# Reading a Nanobody Interface on a UbiD Family Decarboxylase, One Mutant at a Time

The surface in question was a greasy patch on the target, a UbiD family decarboxylase from Bacillota. An exposed strand ran through it, with helices on either side and a few loop residues at the margins. The binder was a nanobody, which covered this patch with its three binding loops, CDR1, CDR2 and CDR3. All structures and outcomes described here were computed; none was measured in a laboratory.

Target sequence: MAGIGDYISKTDIQLIKNKISTLQELPLETFHKNIKAISYLTYLLEKVGIKPIIVGGHAVEIYTLGQYTTVDVDIVLSGRELAREIFEELSFAKGQGFRHWYHEELGLPIEIPDDILAGSMDRIIQVTIEEGFHVYVIGIEDLILDRARAAVYWNSSGDREWSLLLMNAQYEEIDFEYLENEAKKEPDDSVFKLIIDLRNETEKYLNG

Starting nanobody sequence: EVQLVESGGGLVQAGGSLRLSCVASGITFPSFEMAWYRQPPGNERDWVATIFLGGTKYADSVKGRFTVSRDNAKNTLYLQMNSLEPEDTATYYCWDYGQEIWGQGTLVTVSS

The predicted pose of the binder on its target:
Amino acid sequence: MAGIGDYISKTDIQLIKNKISTLQELPLETFHKNIKAISYLTYLLEKVGIKPIIVGGHAVEIYTLGQYTTVDVDIVLSGRELAREIFEELSFAKGQGFRHWYHEELGLPIEIPDDILAGSMDRIIQVTIEEGFHVYVIGIEDLILDRARAAVYWNSSGDREWSLLLMNAQYEEIDFEYLENEAKKEPDDSVFKLIIDLRNETEKYLNG
Amino acid sequence: EVQLVESGGGLVQAGGSLRLSCVASGITFPSFEMAWYRQPPGNERDWVATIFLGGTKYADSVKGRFTVSRDNAKNTLYLQMNSLEPEDTATYYCWDYGQEIWGQGTLVTVSS
């Protein structure tokens, strides 16, 4: 199995190390520093054929522009061995548990909860952060479903509120046919009923 | 190179409307976060409106009168300004948070 040196030049690695070092000096809030750092990490990961996808609470934070805050950055990626080499090259330390990484100088904790996206790869959104750098974010429908599952299966009132907040904020962009059809694929109709309740609530709020 | 170019400013009567444009080159939309700011004569720049992946936000002074939008195919950010008041007189600037760059500004003068 080839190492990262077969895919990434030393020049590209040094470029990204310099971008990260410069980032520390910028007068940016943690939220903005984190998304820039993820875009730099994405640059190297894509060189080895890995497309990291921001999910979970950090995706909520992005869709709400920091109205919701989170500590950890959750990303989904495959190709863990090449990804590990890149993380280590960029001075991320492996944390406790299975898929935890931490960058001490940035104060950036990354969690990799899965290597397969719970959602459609066709619906992920590429978002430009700066010239030559971007991130990939889970599609709004799949994110809402993820929060709705937590609300139902973990009886989480907080995740219900996240689902509602996302739906309110993104109402005009949501493909409700897709969202509702995917909700129907759950083991019972609890998630689907929640999605319908949230939609009704959102439409009353936006029309009121 | 990355550039933001504002246009659409001018002289308008109170109660009137203007639409400002900000054309971005060197950036592929959607960009993570872009904003409009304004600098009234003799004052500091004030935030006006922000557009991001999940929606829009507005300063209280412009809520209901101003609308920010974008056309990703044209890499263009817009500010629709309605019900203009003399205190809206300012140079309006486009800002991209990721690039940390400003446009050159476009002057809006609202006469009474």

Residues were numbered sequentially along each chain, not by an antibody numbering scheme. On the target, the strand ran from Ile125 to Glu130. One helix offered Phe31, His32, Ile35 and Lys36, another offered Ile62, Tyr63 and Thr64, and Gln170 sat on a third. On the nanobody, CDR1 ran alongside the strand, where Pro30 and Phe32 both made backbone-to-backbone hydrogen bonds with target Thr128. Phe32 also reached into the greasy patch. In CDR2, Phe52 and Leu53 covered target Tyr63 and its neighbors, while in CDR3 Tyr97 lay against target His32. Each mutant below was compared with the parent sequence, meaning the best-ranked design at that point.

## Mutant 1: glycine in place of Thr50

This CDR2 substitution ranked far lower than the parent sequence. Thr50 had only grazed target Leu65, and with glycine there the model settled on no reliable pose. So slight a contact does not explain so large a drop. One inference is that glycine, lacking a side chain, left the loop too flexible.

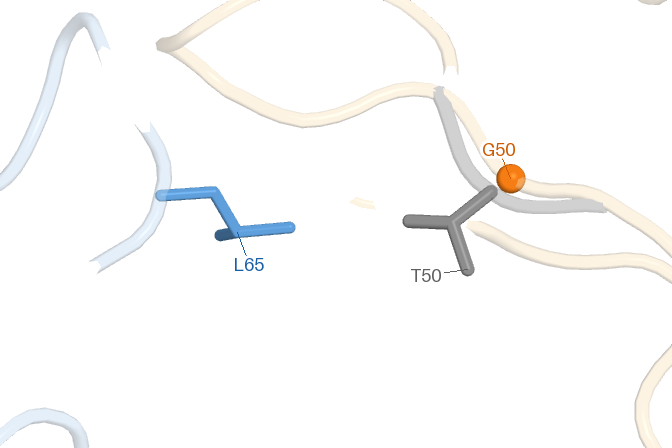
Glycine in place of Thr50, laid onto the earlier design's pose, near target Leu65, with the old side chain in gray, the new one in orange and the target's residues in blue. In every panel, a dashed line is a polar contact in that particular model; the text goes by what most predictions agree on, which may be fewer bonds.

## Mutant 2: glutamine in place of Thr28 and tryptophan in place of Gly54

Predicted binding was greatly reduced by this pair, one substitution in CDR1 and one in CDR2. In the parent sequence, the backbone of Thr28 had bonded to target Thr128 and the backbone of Gly54 to target Gln170. The mutant gave no dependable pose, so neither change can be blamed separately. Tryptophan's bulk, where there had been no side chain at all, may have been hard to fit.

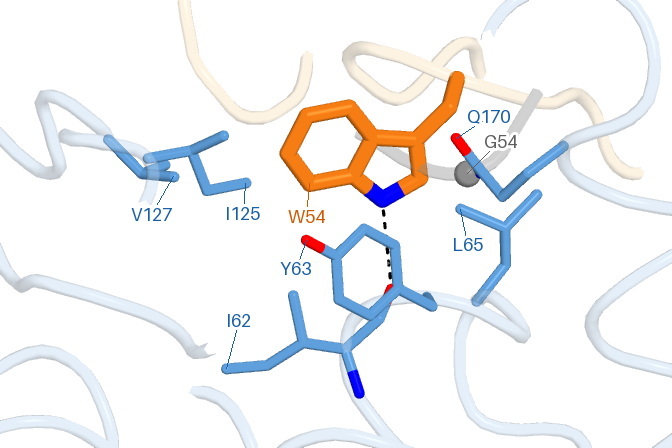
Tryptophan in place of Gly54, near target Ile62, Tyr63, Leu65, Ile125, Val127 and Gln170.

## Mutant 3: proline in place of Gly54

Tested alone, this substitution came out behind in the prediction. Gly54 had met target Gln170 through its backbone, and no trustworthy pose showed whether proline could do the same. Proline is much more rigid than glycine, so the likely inference is that the loop could no longer take the shape this contact needed.

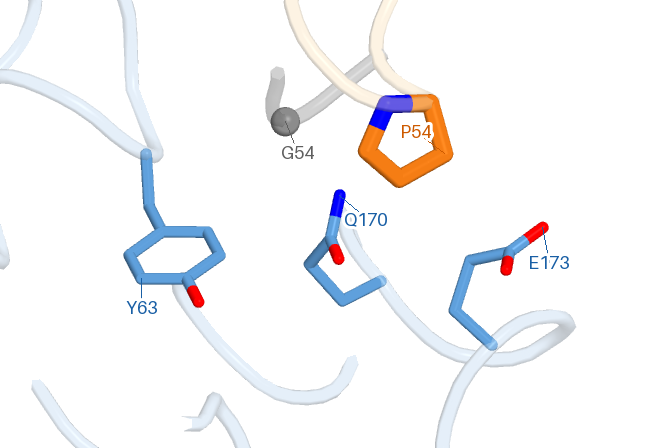
Proline in place of Gly54, laid onto the earlier design's pose, near target Tyr63, Gln170 and Glu173.

## Mutant 4: arginine in place of Pro30 and leucine in place of Phe52

The double mutant was computed to be strongly unfavorable. Pro30 had paired with target Thr128 backbone to backbone, and Phe52 had lain against target Tyr63, Thr64 and Leu65. The mutant's pose was too uncertain to interpret, and the two effects could not be separated. Arginine did bring a positive charge to a largely greasy surface, which may have cost something.

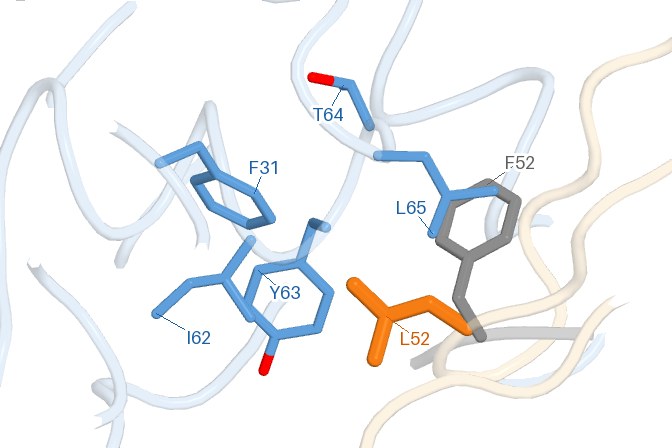
Leucine in place of Phe52, near target Phe31, Ile62, Tyr63, Thr64 and Leu65.

## Mutant 5: threonine in place of Ser31

This CDR1 substitution ranked higher, and it was carried into the parent sequence. Ser31 had only brushed target Val127 and Thr128, whereas Thr31 rested firmly against Thr128. Threonine is serine with one extra methyl group, and that small gain in greasy surface probably helped.

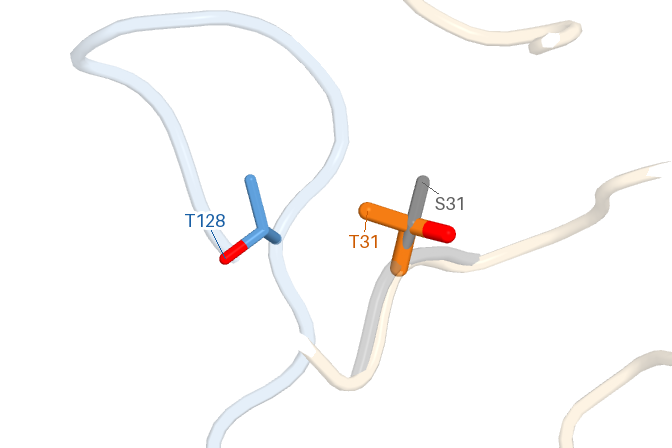
Threonine in place of Ser31, near target Thr128.

## Mutant 6: asparagine in place of Gly98

In CDR3, this substitution ranked far lower. Gly98 had used its backbone to bond with target Lys36, and the asparagine version yielded no pose worth reading. The side chain was perhaps too large for the space beside the strand, though without a pose that stays a guess.

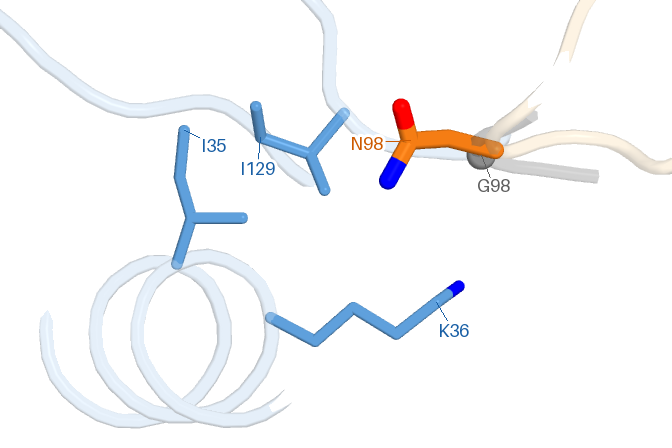
Asparagine in place of Gly98, near target Ile35, Lys36 and Ile129.

## Mutant 7: alanine in place of Pro30

Predicted binding was again greatly reduced, this time by a single CDR1 substitution. Pro30's link to target Thr128 ran from backbone to backbone, a kind of bond alanine can also make, yet the model found no convincing pose. Proline's rigidity may have been what held the loop in shape.

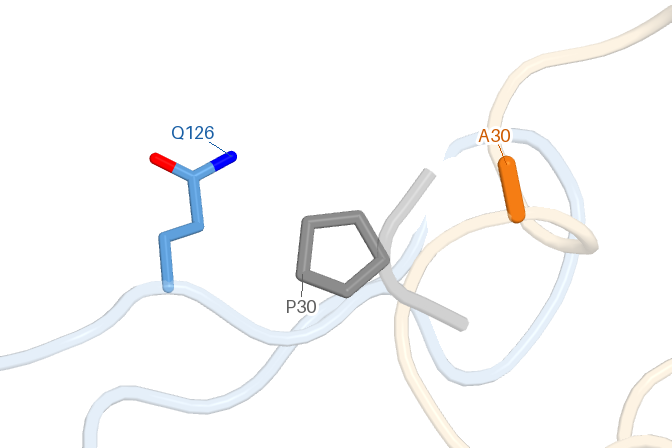
Alanine in place of Pro30, laid onto the earlier design's pose, near target Gln126.

## Mutant 8: alanine in place of Gly55

This CDR2 substitution came out ahead in the prediction and joined the parent sequence. Gly55 had scarcely met target Gln170. Ala55 lay against target Leu65 and Ala169 and made a backbone-to-backbone hydrogen bond with Ala169. Nearby, Thr50 now touched Leu65 and Phe52 touched Ile62, although Thr31 lost its firm contact with Thr128. A small, greasy side chain seemed to suit this spot.

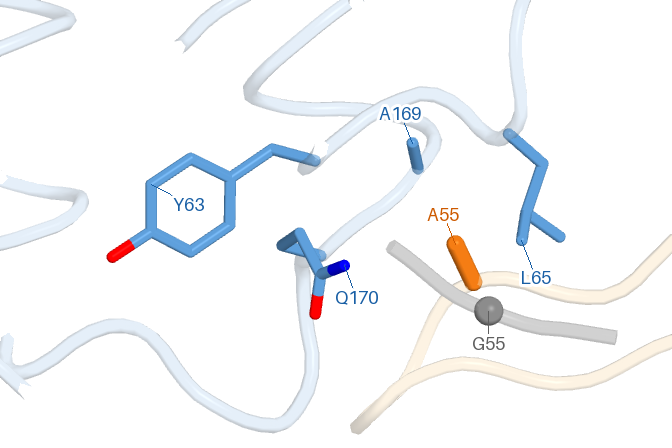
Alanine in place of Gly55, near target Tyr63, Leu65, Ala169 and Gln170.

## Mutant 9: leucine in place of Phe32 and tyrosine in place of Phe52

Together these substitutions ranked far below the parent sequence. Leu32 kept the backbone pairing with target Thr128 but gave up contact with His32 and Ile129. Phe52 had touched target Ile62, Tyr63, Leu65 and Val127 and bonded to Gln170 through its backbone; Tyr52 kept only Leu65. Less greasy contact fits the drop, but the pair does not show which change mattered more.

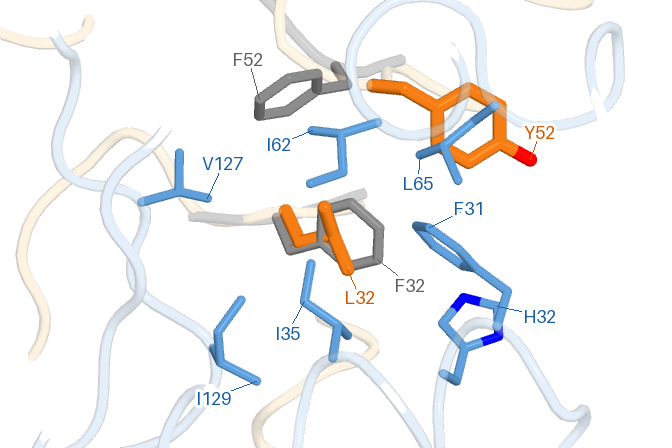
Leucine in place of Phe32 and tyrosine in place of Phe52, near target Phe31, His32, Ile35, Ile62, Leu65, Val127 and Ile129.

## Mutant 10: glutamine in place of Thr28 and threonine in place of Phe32

This CDR1 pair was computed to be unfavorable. Gln28 held no steady contact, where Thr28 had bonded to target Thr128 through its backbone. Thr32 merely skimmed Thr128, where Phe32 had filled the space among Phe31, His32, Ile35, Val127 and Ile129. Threonine is smaller and more polar than phenylalanine, a plausible cause, though glutamine may have contributed.

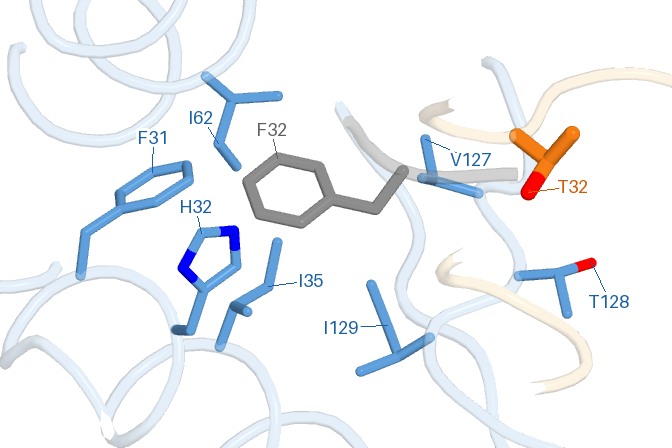
Threonine in place of Phe32, near target Phe31, His32, Ile35, Ile62, Val127, Thr128 and Ile129.

## Mutant 11: glutamate in place of Tyr97

Ranked against the parent sequence, this CDR3 substitution came out lower. Both Tyr97 and Glu97 touched target His32, so that contact alone does not explain the result. Elsewhere, Phe52 lost target Tyr63 and its backbone bond to Gln170. The missing aromatic ring at position 97 is a reasonable suspect.

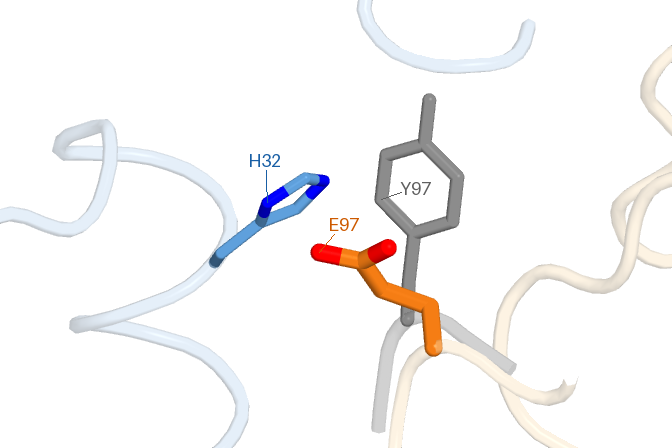
Glutamate in place of Tyr97, near target His32.

## Mutant 12: tyrosine in place of Thr31 and methionine in place of Phe52

The prediction put this pair far behind. Tyr31 actually pressed on target Thr128 more than Thr31 had in the current parent sequence. Met52 reached target Phe31, Ile62 and Leu65 but lost Tyr63, Val127 and the backbone bond to Gln170. Methionine is greasy but has no ring, which may have mattered; the share due to Tyr31 is unknown.

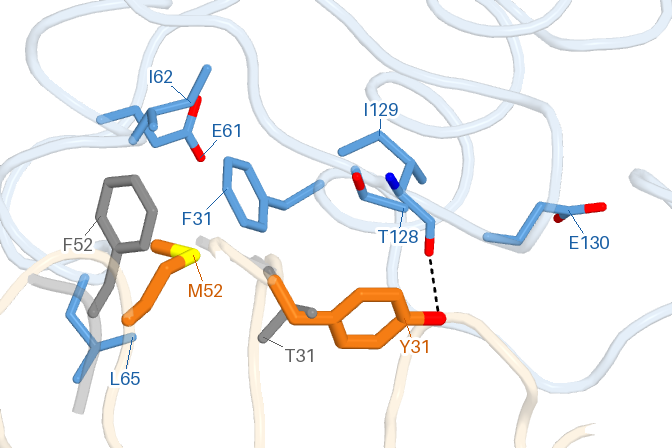
Methionine in place of Phe52 and tyrosine in place of Thr31, near target Phe31, Glu61, Ile62, Leu65, Thr128, Ile129 and Glu130.

## Mutant 13: tyrosine in place of Phe52

Here one of the earlier substitutions was tested alone, and predicted binding was reduced. Tyr52 touched target Thr64 and Leu65 but lost Ile62, Tyr63, Val127 and the backbone bond to Gln170. Tyrosine keeps the ring and adds a hydroxyl, so the inference is that this polar group was unwelcome in greasy surroundings.

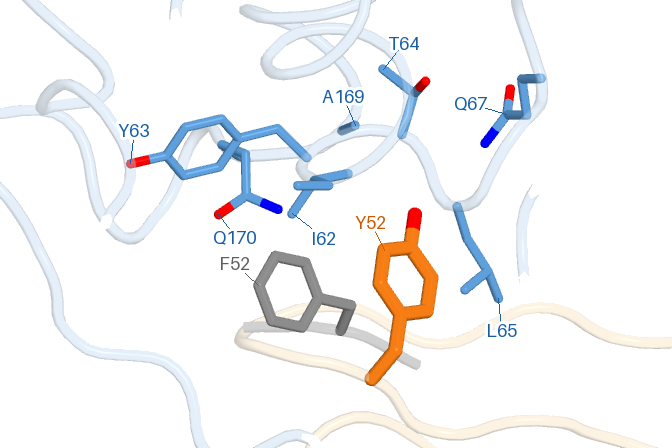
Tyrosine in place of Phe52, near target Ile62, Tyr63, Thr64, Leu65, Gln67, Ala169 and Gln170.

## Mutant 14: phenylalanine in place of Gly98

This substitution ranked lower despite adding contacts. Phe98 lay against target His32, Ile35, Lys36 and Ile129 and kept the backbone bond to Lys36. Meanwhile, Phe52 lost target Tyr63 and its bond to Gln170. The large ring may have gained ground in CDR3 at the expense of CDR2.

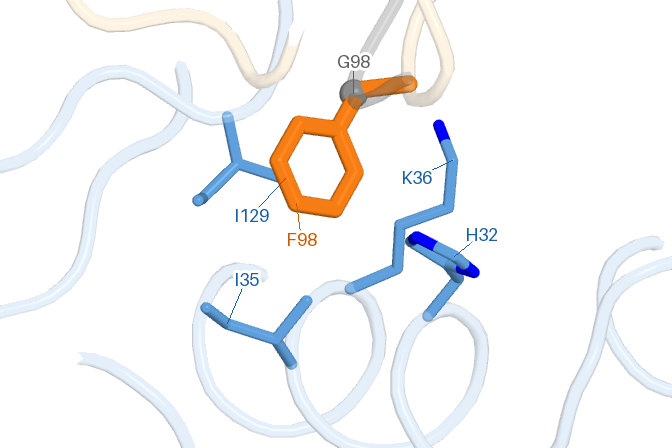
Phenylalanine in place of Gly98, near target His32, Ile35, Lys36 and Ile129.

## Mutant 15: serine in place of Gly98 and tyrosine in place of Gln99

Both CDR3 substitutions entered the parent sequence, since predicted binding was improved. The side chain of Ser98 bonded to the backbone of target Thr128 and Ile129, replacing Gly98's backbone bond to Lys36. Tyr99 lay against Thr128 and Glu131, where Gln99 had paired with Ile129 through its backbone. A small polar group suits exposed strand backbone, but the credit belongs to the pair.

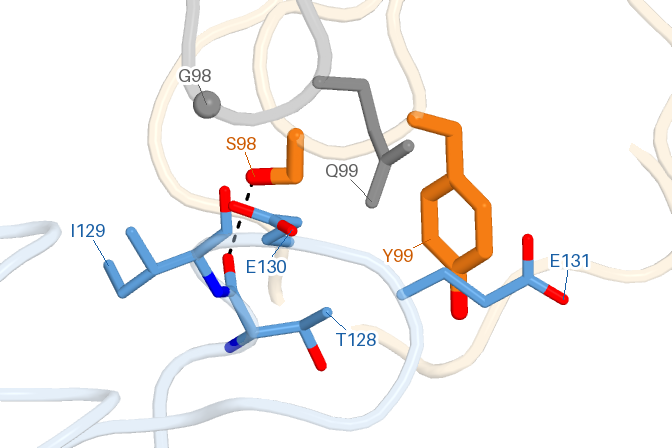
Serine in place of Gly98 and tyrosine in place of Gln99, near target Thr128, Ile129, Glu130 and Glu131.

## Mutant 16: phenylalanine in place of Tyr97 and asparagine in place of Glu100

This pair, too, was computed to be favorable and was kept. Phe97 touched target His32 and Lys36, where Tyr97 had met only His32. Asn100 held no steady contact, although Glu100 had formed a salt bridge with Lys36. Phenylalanine's greasier ring may have helped; the contacts do not show why losing the salt bridge was tolerated.

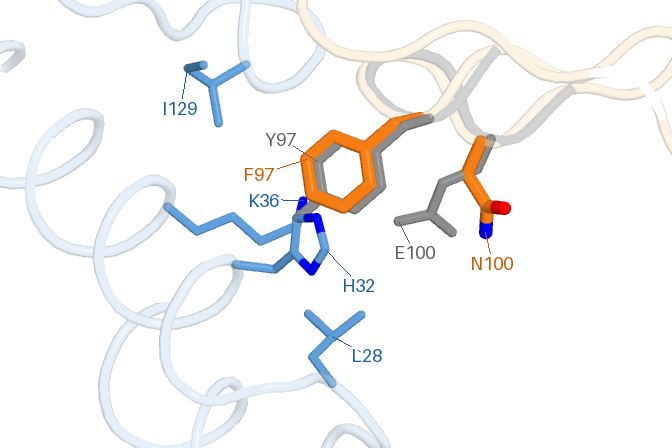
Phenylalanine in place of Tyr97 and asparagine in place of Glu100, near target Leu28, His32, Lys36 and Ile129.

## What this target wants from a binder

The last mutant was the best overall, and it ranked far higher than the starting design. It carried Thr31, Ala55, Phe97, Ser98, Tyr99 and Asn100.

Final nanobody sequence: EVQLVESGGGLVQAGGSLRLSCVASGITFPTFEMAWYRQPPGNERDWVATIFLGATKYADSVKGRFTVSRDNAKNTLYLQMNSLEPEDTATYYCWDFSYNIWGQGTLVTVSS

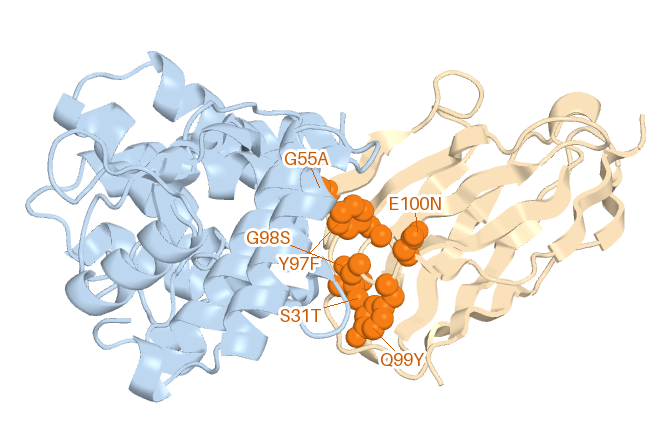
The whole final complex, with the target in pale blue, the binder in pale orange and the side chains that differ from the start shown as orange spheres.

The predictions favored a greasy, aromatic core. Position 52 wanted phenylalanine: tyrosine alone ranked lower, and leucine and methionine fell far behind in company with other changes. Position 32 also appeared to want phenylalanine, to fill the space around target Phe31, His32 and Ile35, although leucine and threonine were only tried alongside other substitutions.

Around that core, loop shape seemed to count. Proline was favored at position 30, glycine at 54, and threonine over glycine at 50. Modest additions did well at the edges, with threonine at 31 and alanine at 55.

In CDR3, an aromatic residue was favored at 97, and glutamate there is best avoided. Position 98 went with serine, beside the backbone of target Thr128, while asparagine and phenylalanine ranked lower. Serine's merit was never separated from that of Tyr99, nor Phe97's from that of Asn100.

The predictions therefore advise keeping the aromatic core, protecting the loops that meet the strand, and making small changes at the margins. They also warn that added contacts are no guarantee: Phe98 made several and still ranked lower.